Scientist: The target is Regulator, from Pseudomonadota.

Target sequence: MAAYQFDDRNTRWNTLGGFQHLAYSILNIDEARLTADVLFKFAANQKIALHRHMALNNTFVIQGEHRLYEPDGRLKEVRPVGSYTSSPANPAPHREGGGDQDVVILFSIRGNDGVLYEVLDDDQNTIATISMQDLAALYQLQQEQARSTTVTATSS

Starting binder: MFEFLEELTYEKGKFKAILEVSGSLGDKRYLVEYVIYKKRKNNKHYLGSKFWVIRKDDPKVKEKIEEIKKEAKEKFEEIVKKQ

Co-folded model of the target and the binder:
């Protein structure tokens, strides 16, 4: 049985060195409405850093399965491809990852003027935060790089 | 074409931090990334991470990068002493 593979030929995947086992592509930012649409790709058989969601996340699983884990690594929930979940802000931290293949998920974030994600170490101390402003800055960088690539692709 | 413009490393015992300034020649912005972690035998345990996006044409770009370097060094020293 062949698993669905997301065709990412038109997707620009980005990484940051402090955030292992994930890639992202920002689809849209609306700062006036405090909303963001982000594709996340979590690596197969890995767990991203412990974190909390500080804003509402509506998620749709596009490829693979979305595995959620307790802080200690125990499997908490599996969301199969095609799952839609509306998750309000929750101070309880968790880990996330893909299944036997990378998971691709649309995260539609209904944010606020503060922190959207708080990343934690194993003692649950905050080691990084991501705000709507941070996403907007990353989006500007991403759009710049996409324009560069598009010009190259059309030159022949 | 991409190019790393600068990398600074702080290291003491098992602790390491890396500050990277990067940007492609055609881009209008630098990405500055800072990570600090504790080395383990098979992995890294991250203790902090931050990034900045700075316009290359900002008249204060050099000053902002120097301020980031100072902040990064101070944060590294703080984390090492705390552990």
């Amino acid at each position: 049985m062949a698993a669905y593979q997301f065709d990412d030929r038109n997707t620009r995947w980005n990484t940051l060195g402090g955030f292992q086992h994930l890639a992202y592509s920002i689809l849209n930012i609306d700062e006036a409405r405090l909303t963001a649409d982000v594709l996340f790709k979590f690596a197969a058989n890995q767990k991203i850093a412990l974190h909390r969601h500080m804003a509402l996340n509506n998620t749709f699983v596009i490829q693979g399965e979305h595995r959620l884990y307790e802080p200690d690594g125990r499997l908490k929930e599996v969301r199969p491809v095609g799952s839609y979940t509306s998750s309000p802000a929750n101070p309880a931290p968790h880990r996330e990852g893909g299944g036997d293949q990378d998971v691709v998920i649309l995260f539609s974030i209904r944010g606020n003027d503060g922190v959207l994600y708080e990343v934690l170490d194993d003692d649950q101390n905050t080691i990084a935060t991501i705000s709507m402003q941070d996403l907007a800055a990353l989006y500007q960088l991403q759009q710049e790089q996409a324009r560069s690539t598009t010009v190259t692709a059309t030159s022949s | 074409m991409f190019e790393f413009l600068e990398e600074l490393t702080y290291e003491k015992g098992k602790f390491k931090a890396i500050l990277e300034v990067s940007g492609s020649l055609g881009d209008k912005r630098y990405l500055v990334e800072y990570v600090i972690y504790k080395k383990r035998k098979n992995n890294k345990h991250y203790l902090g991470s931050k990034f900045w996006v700075i316009r290359k044409d900002d008249p204060k770009v050099k000053e902002k990068i120097e301020e980031i370097k100072k902040e990064a060094k101070e944060k590294f020293e703080e984390i090492v002493k705390k552990q």

All structures and binding outcomes here are computed predictions, not measurements.

The first trial is F51Y. On binder strand 4, F51 rests against target L16, D134 and L138. Is binding predicted to drop?

Colleague: Yes, sharply. No reliable bound arrangement emerges. The added hydroxyl may be hard to bury beside the target's two leucines. The starting binder remains the template, the best design so far.

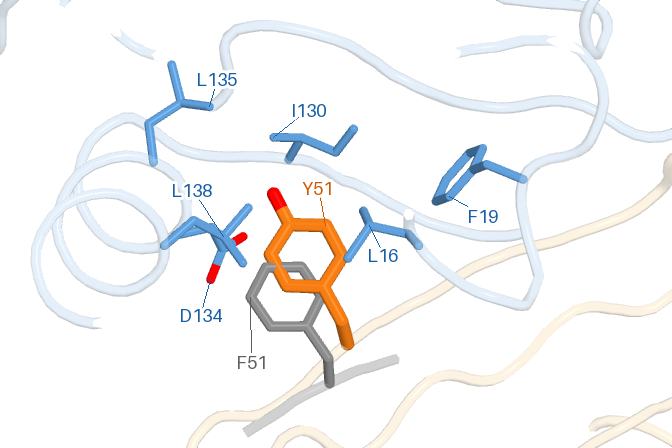
F51Y near target L16, D134 and L138, with the old side chain gray, the new one orange and target residues blue. The close-ups each come from a single predicted structure, whose polar contacts are dashed; a bond that most other predictions lack is treated as absent in the text.

Scientist: Next come D27N, E33M and F51N together. Binder D27 lies near the like-charged target E144, while E33 touches target L16 and hydrogen-bonds to the G17 backbone. How does binding change?

Colleague: Predicted binding erodes badly, and the binder's placement becomes uncertain. Losing the phenyl ring is a plausible cause, but the three edits cannot be separated here.

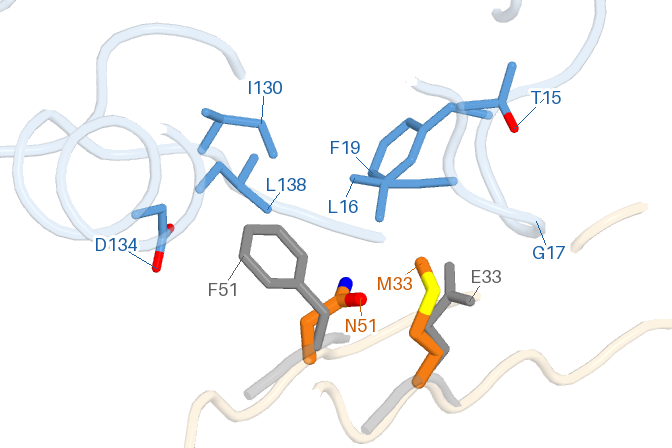
F51N and E33M, overlaid on the template's pose, near target L16, G17 and L138.

Scientist: With F51R replacing that ring beside the target's leucines, would the binder hold more firmly?

Colleague: No, far less firmly in the prediction, with no dependable complex. Arginine probably puts a charge where the surface favors hydrocarbon.

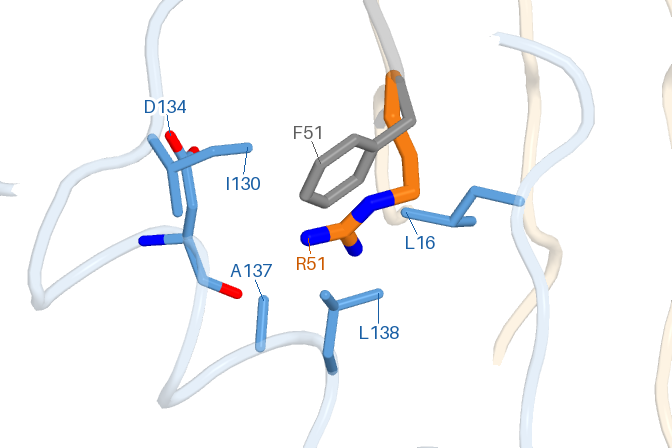
F51R, overlaid on the template's pose, near target L16, D134 and L138.

Scientist: On binder strand 3, L31 nestles against target L16 and L141. Assume L31Y is introduced. Is binding predicted to drop?

Colleague: Yes, steeply. The new contacts are uncertain, but tyrosine may be too bulky or too polar for the space by those leucines.

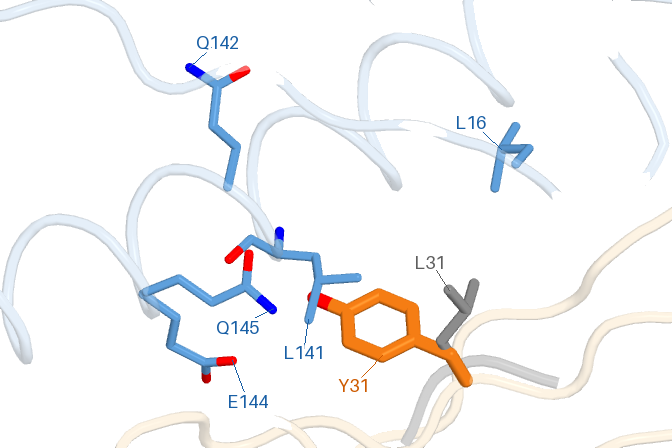
L31Y, overlaid on the template's pose, near target L16 and L141.

Scientist: F51I keeps a nonpolar side chain where the ring meets target L16 and L138. What does it do to binding?

Colleague: It greatly weakens predicted binding, leaving no convincing fit. Being hydrophobic seems insufficient, since a shorter, branched side chain lacks the ring's reach and flat face.

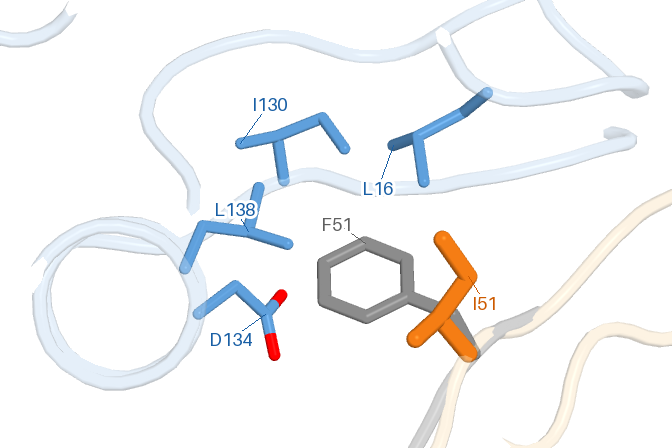
F51I, overlaid on the template's pose, near target L16, I130 and L138.

Scientist: Binder R29, on strand 3, lies against target Q140 and forms a salt bridge with E144. Would R29S give a firmer hold?

Colleague: Yes, a far firmer one is predicted, and this becomes the template. S29 hydrogen-bonds to target E144 through both backbone and side chain. Binder R55 now forms a salt bridge with E144, and binder V53 gains contact with target L141. The small serine may let the target helix settle closer.

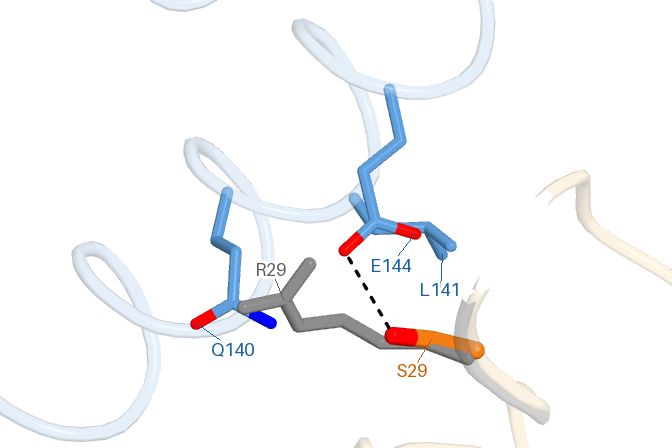
R29S beside target Q140, L141 and E144.

Scientist: Suppose R55M replaces the strand 4 arginine that now pairs with target E144. Is binding expected to fall?

Colleague: Yes, it is expected to fall. Methionine only grazes target Q140 and E144, and binder V53 loses its contact with target L141. In this template, the charge pair may help seat the helix.

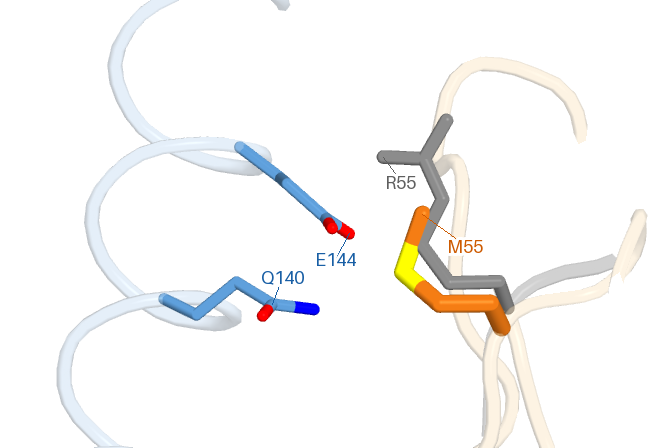
R55M beside target Q140 and E144.

Scientist: Binder F51 now touches target I130 as well as L16, D134 and L138. How does F51N alone change binding?

Colleague: It severely erodes modeled binding, with no trustworthy placement. This edit is therefore damaging without its earlier companions, probably because a small polar amide cannot cover the hydrophobic patch.

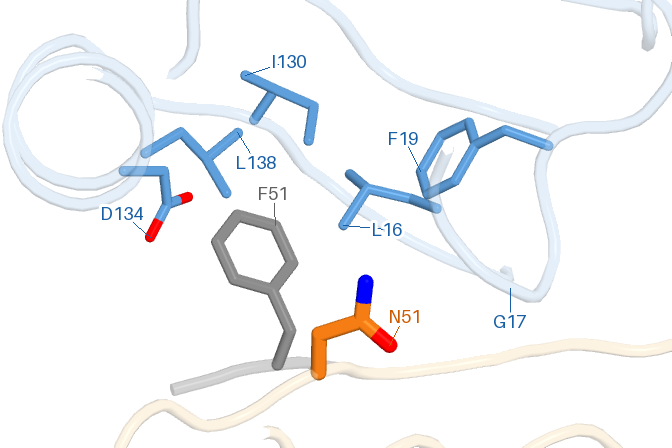
F51N, overlaid on the template's pose, near target L16, I130, D134 and L138.

Scientist: Binder S49, on strand 4, shares a backbone hydrogen bond with target I127. Would S49L tighten the hold?

Colleague: No, the predicted hold is about the same, so the template keeps serine. Leucine preserves the backbone bond and adds packing against target G18, F19, I127 and A128. The contacts do not explain why that brings no gain.

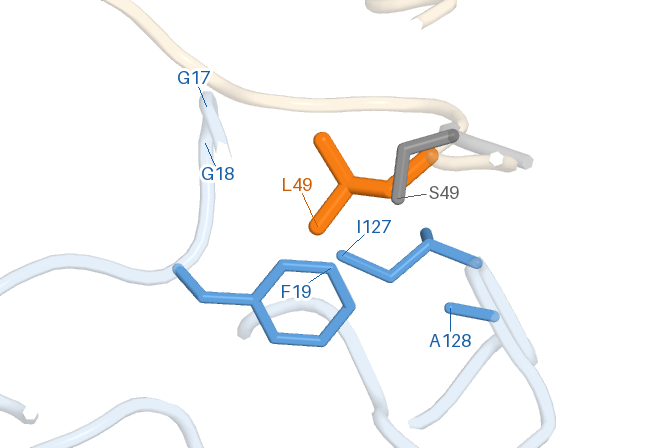
S49L beside target G18, F19, I127 and A128.

Scientist: Assume L31Q replaces the leucine touching target L16 and L141. Is binding predicted to drop?

Colleague: Yes, by a wide margin, and the complex is poorly defined. Glutamine is near leucine in size, which points to polarity as the likely problem.

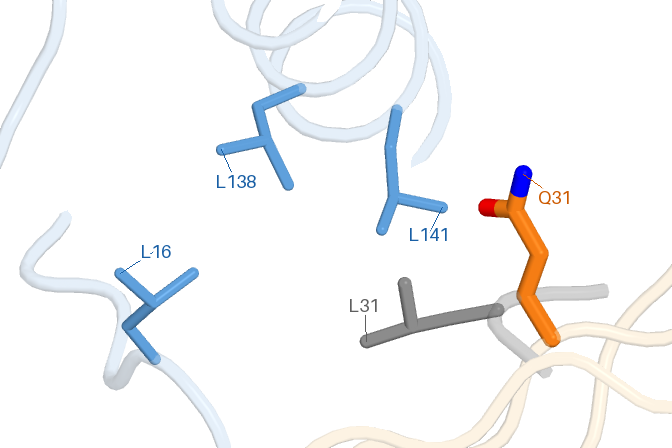
L31Q near target L16, L138 and L141.

Scientist: Now take S29R, K44R and V53F together. Binder S29 hydrogen-bonds to target E144, K44 has no lasting target contact, and V53 meets target A137 and L141. What happens to binding?

Colleague: Predicted binding falls heavily, without a credible docked arrangement. Restoring arginine reverses a favorable edit, and phenylalanine may crowd the target helix, but each edit's share is unknown.

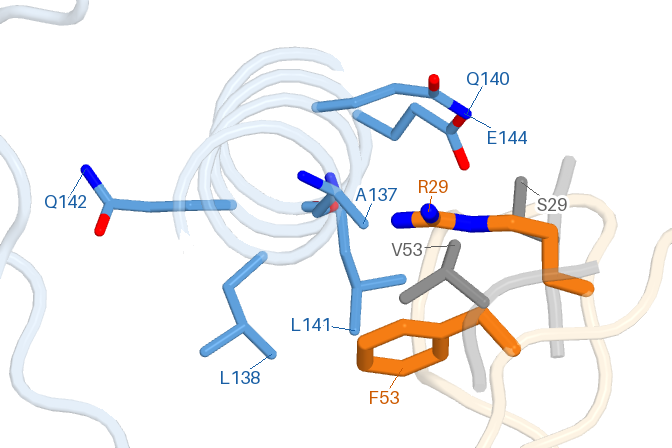
V53F and S29R, overlaid on the template's pose, near target A137, L141 and E144.

Scientist: Binder D27 brushes target E144 and S148, L31 contacts the target leucines, and Y46 leans on target Q20. Would D27E, L31E and Y46S together hold more firmly?

Colleague: No, much less firmly by prediction, and the new contacts cannot be trusted. A charge at binder position 31 is a likely contributor, given the glutamine result, though the other edits may also matter.

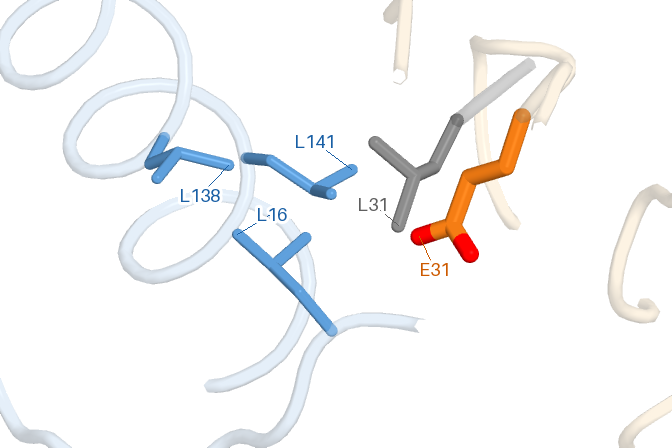
L31E, overlaid on the template's pose, near target L16, L138 and L141.

Scientist: Suppose L31K puts lysine at that same spot by target L16 and L141. Is binding expected to drop?

Colleague: Yes, a large drop is expected. Lysine still touches target L141 but loses L16. Binder F51 also loses target I130, while binder S49 gains a hydrogen bond to the target G17 backbone. Lysine's hydrocarbon stem may partly mimic leucine, but its charged tip probably suits the patch poorly.

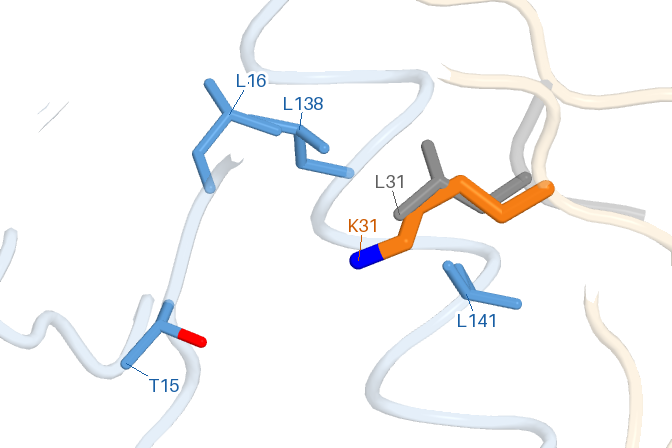
L31K near target L16, L138 and L141.

Scientist: The next trial combines F2L, D27A and S49I. Binder F2 makes no regular target contact, D27 skims target E144 and S148 from a loop, and S49 has its backbone bond to target I127. How does binding change?

Colleague: The edits boost predicted binding, and all three join R29S in the template. I49 keeps the backbone bond and packs against target G18 and F19. Binder L2 still has no steady contact, and A27 touches only lightly. The added packing may help, as may removing a negative charge near target E144. No edit is isolated, however, and S49L added packing without benefit.

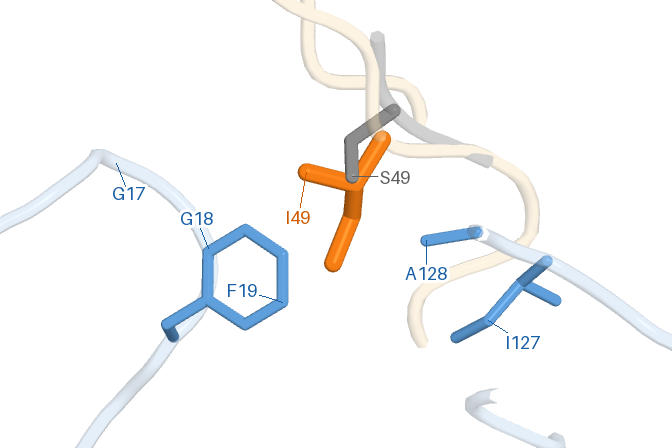
S49I beside target G18, F19 and I127.

Scientist: Binder H45, on strand 4, sits against target D122. Would H45K make the hold firmer?

Colleague: No, it is predicted to be about as firm, so histidine stays. Lysine contacts target D121 and forms a salt bridge with D123. Water may compete for these charges, making the exchange roughly even.

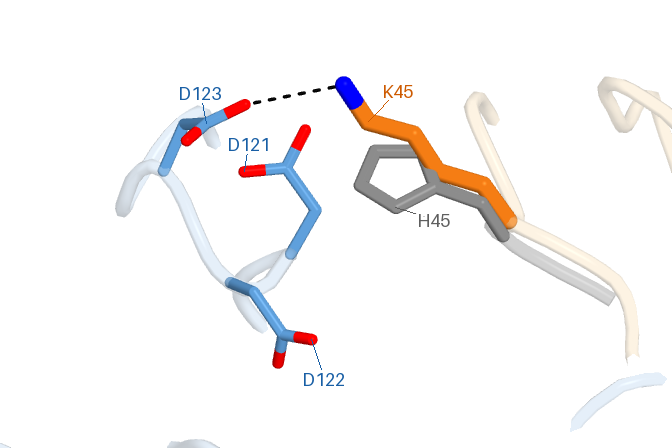
H45K beside target D121, D122 and D123.

Scientist: Binder E33, on strand 3, hydrogen-bonds to the backbone of target G17. With E33R, is binding predicted to drop?

Colleague: Yes, drastically, and no clear binding mode remains. Glutamate can accept a hydrogen bond from a backbone NH, whereas arginine's side chain is a donor and is longer. Either difference could disturb the fit against this loop.

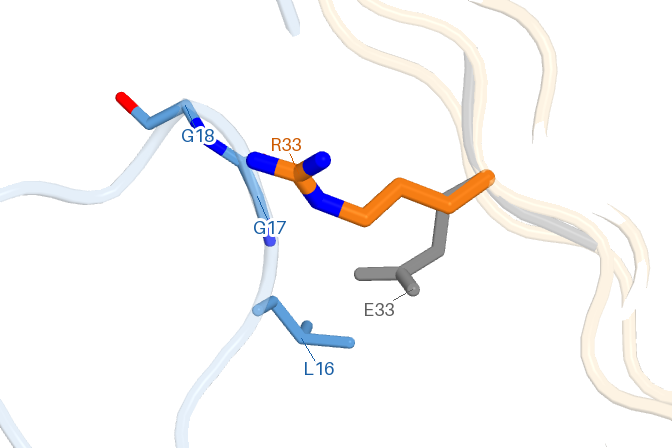
E33R, overlaid on the template's pose, near target L16, G17 and G18.

Scientist: Binder V53, on strand 4, fits against target A137 and L141. What does V53N do to binding?

Colleague: It strongly erodes computed binding, leaving the placement unresolved. Those nonpolar target side chains offer an amide no hydrogen bonds, which probably makes it costly to bury.

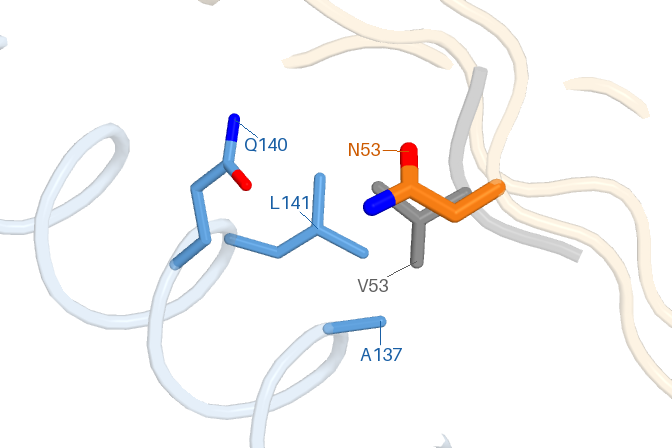
V53N near target A137, Q140 and L141.

Scientist: In this template, binder R55 makes only glancing contact with target Q140 and E144. Would R55T hold more firmly?

Colleague: No, about as firmly in the prediction, so arginine stays. Threonine has no persistent target contact. The contrast with R55M may reflect the template: that edit removed a salt bridge, whereas here there is little to lose.

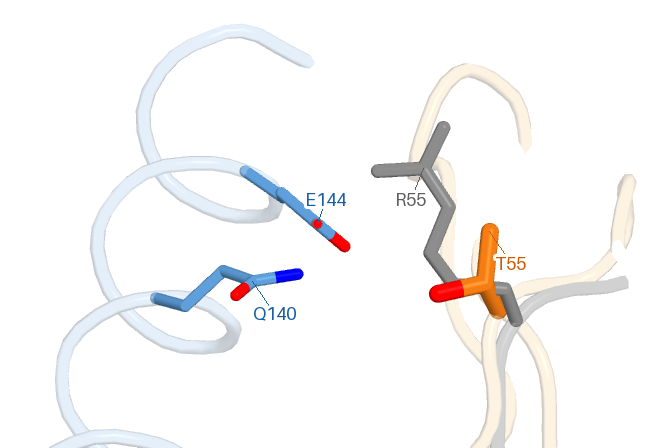
R55T near target Q140 and E144.

Scientist: Assume F51E replaces the ring lying against target L16, I130, D134 and L138. Is binding predicted to drop?

Colleague: Yes, greatly, with no well-defined complex. Glutamate likely brings two penalties, a charge among hydrophobic residues and repulsion from target D134.

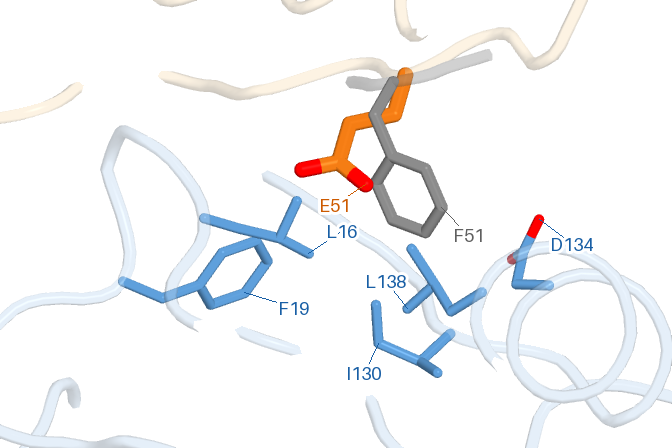
F51E, overlaid on the template's pose, near target L16, I130, D134 and L138.

Scientist: Which design ranks best overall?

Colleague: The one carrying F2L, D27A, R29S and S49I, which is predicted to bind far better than the start.

Its sequence: MLEFLEELTYEKGKFKAILEVSGSLGAKSYLVEYVIYKKRKNNKHYLGIKFWVIRKDDPKVKEKIEEIKKEAKEKFEEIVKKQ

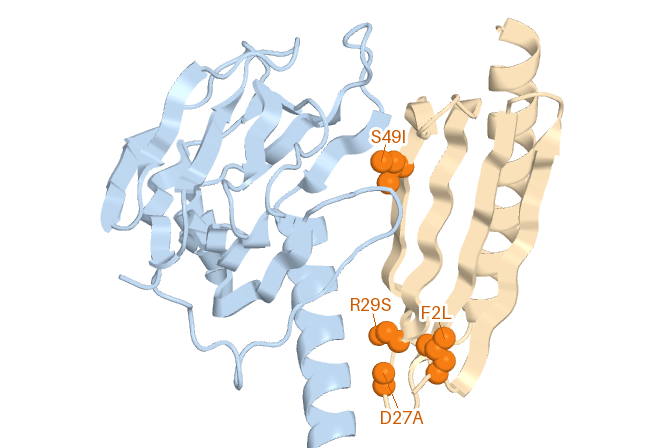
The whole final complex, with the target pale blue, the binder pale orange and side chains that differ from the start as orange spheres.

Scientist: What does this target want from a binder?

Colleague: The predictions favor a closely fitted hydrophobic center: binder F51 against target L16, I130 and L138, binder L31 against target L16 and L141, and binder V53 against target A137 and L141. Every polar or charged replacement tried at these positions fares much worse. Shape appears to matter too, since even isoleucine cannot stand in for F51.

Around that center, they favor a small hydrogen-bonding serine over arginine at binder position 29, facing target E144, and glutamate over arginine at position 33, facing the target G17 backbone. Binder position 49 keeps its backbone bond to target I127 with serine, leucine or isoleucine. The best design has isoleucine there and an uncharged alanine at 27, though their separate contributions are unknown.

Binder position 45 tolerates lysine, and R55 seems to matter only when it pairs with target E144. Extra packing or a new salt bridge at the edge does not necessarily improve predicted binding, so preserving the nonpolar center comes first.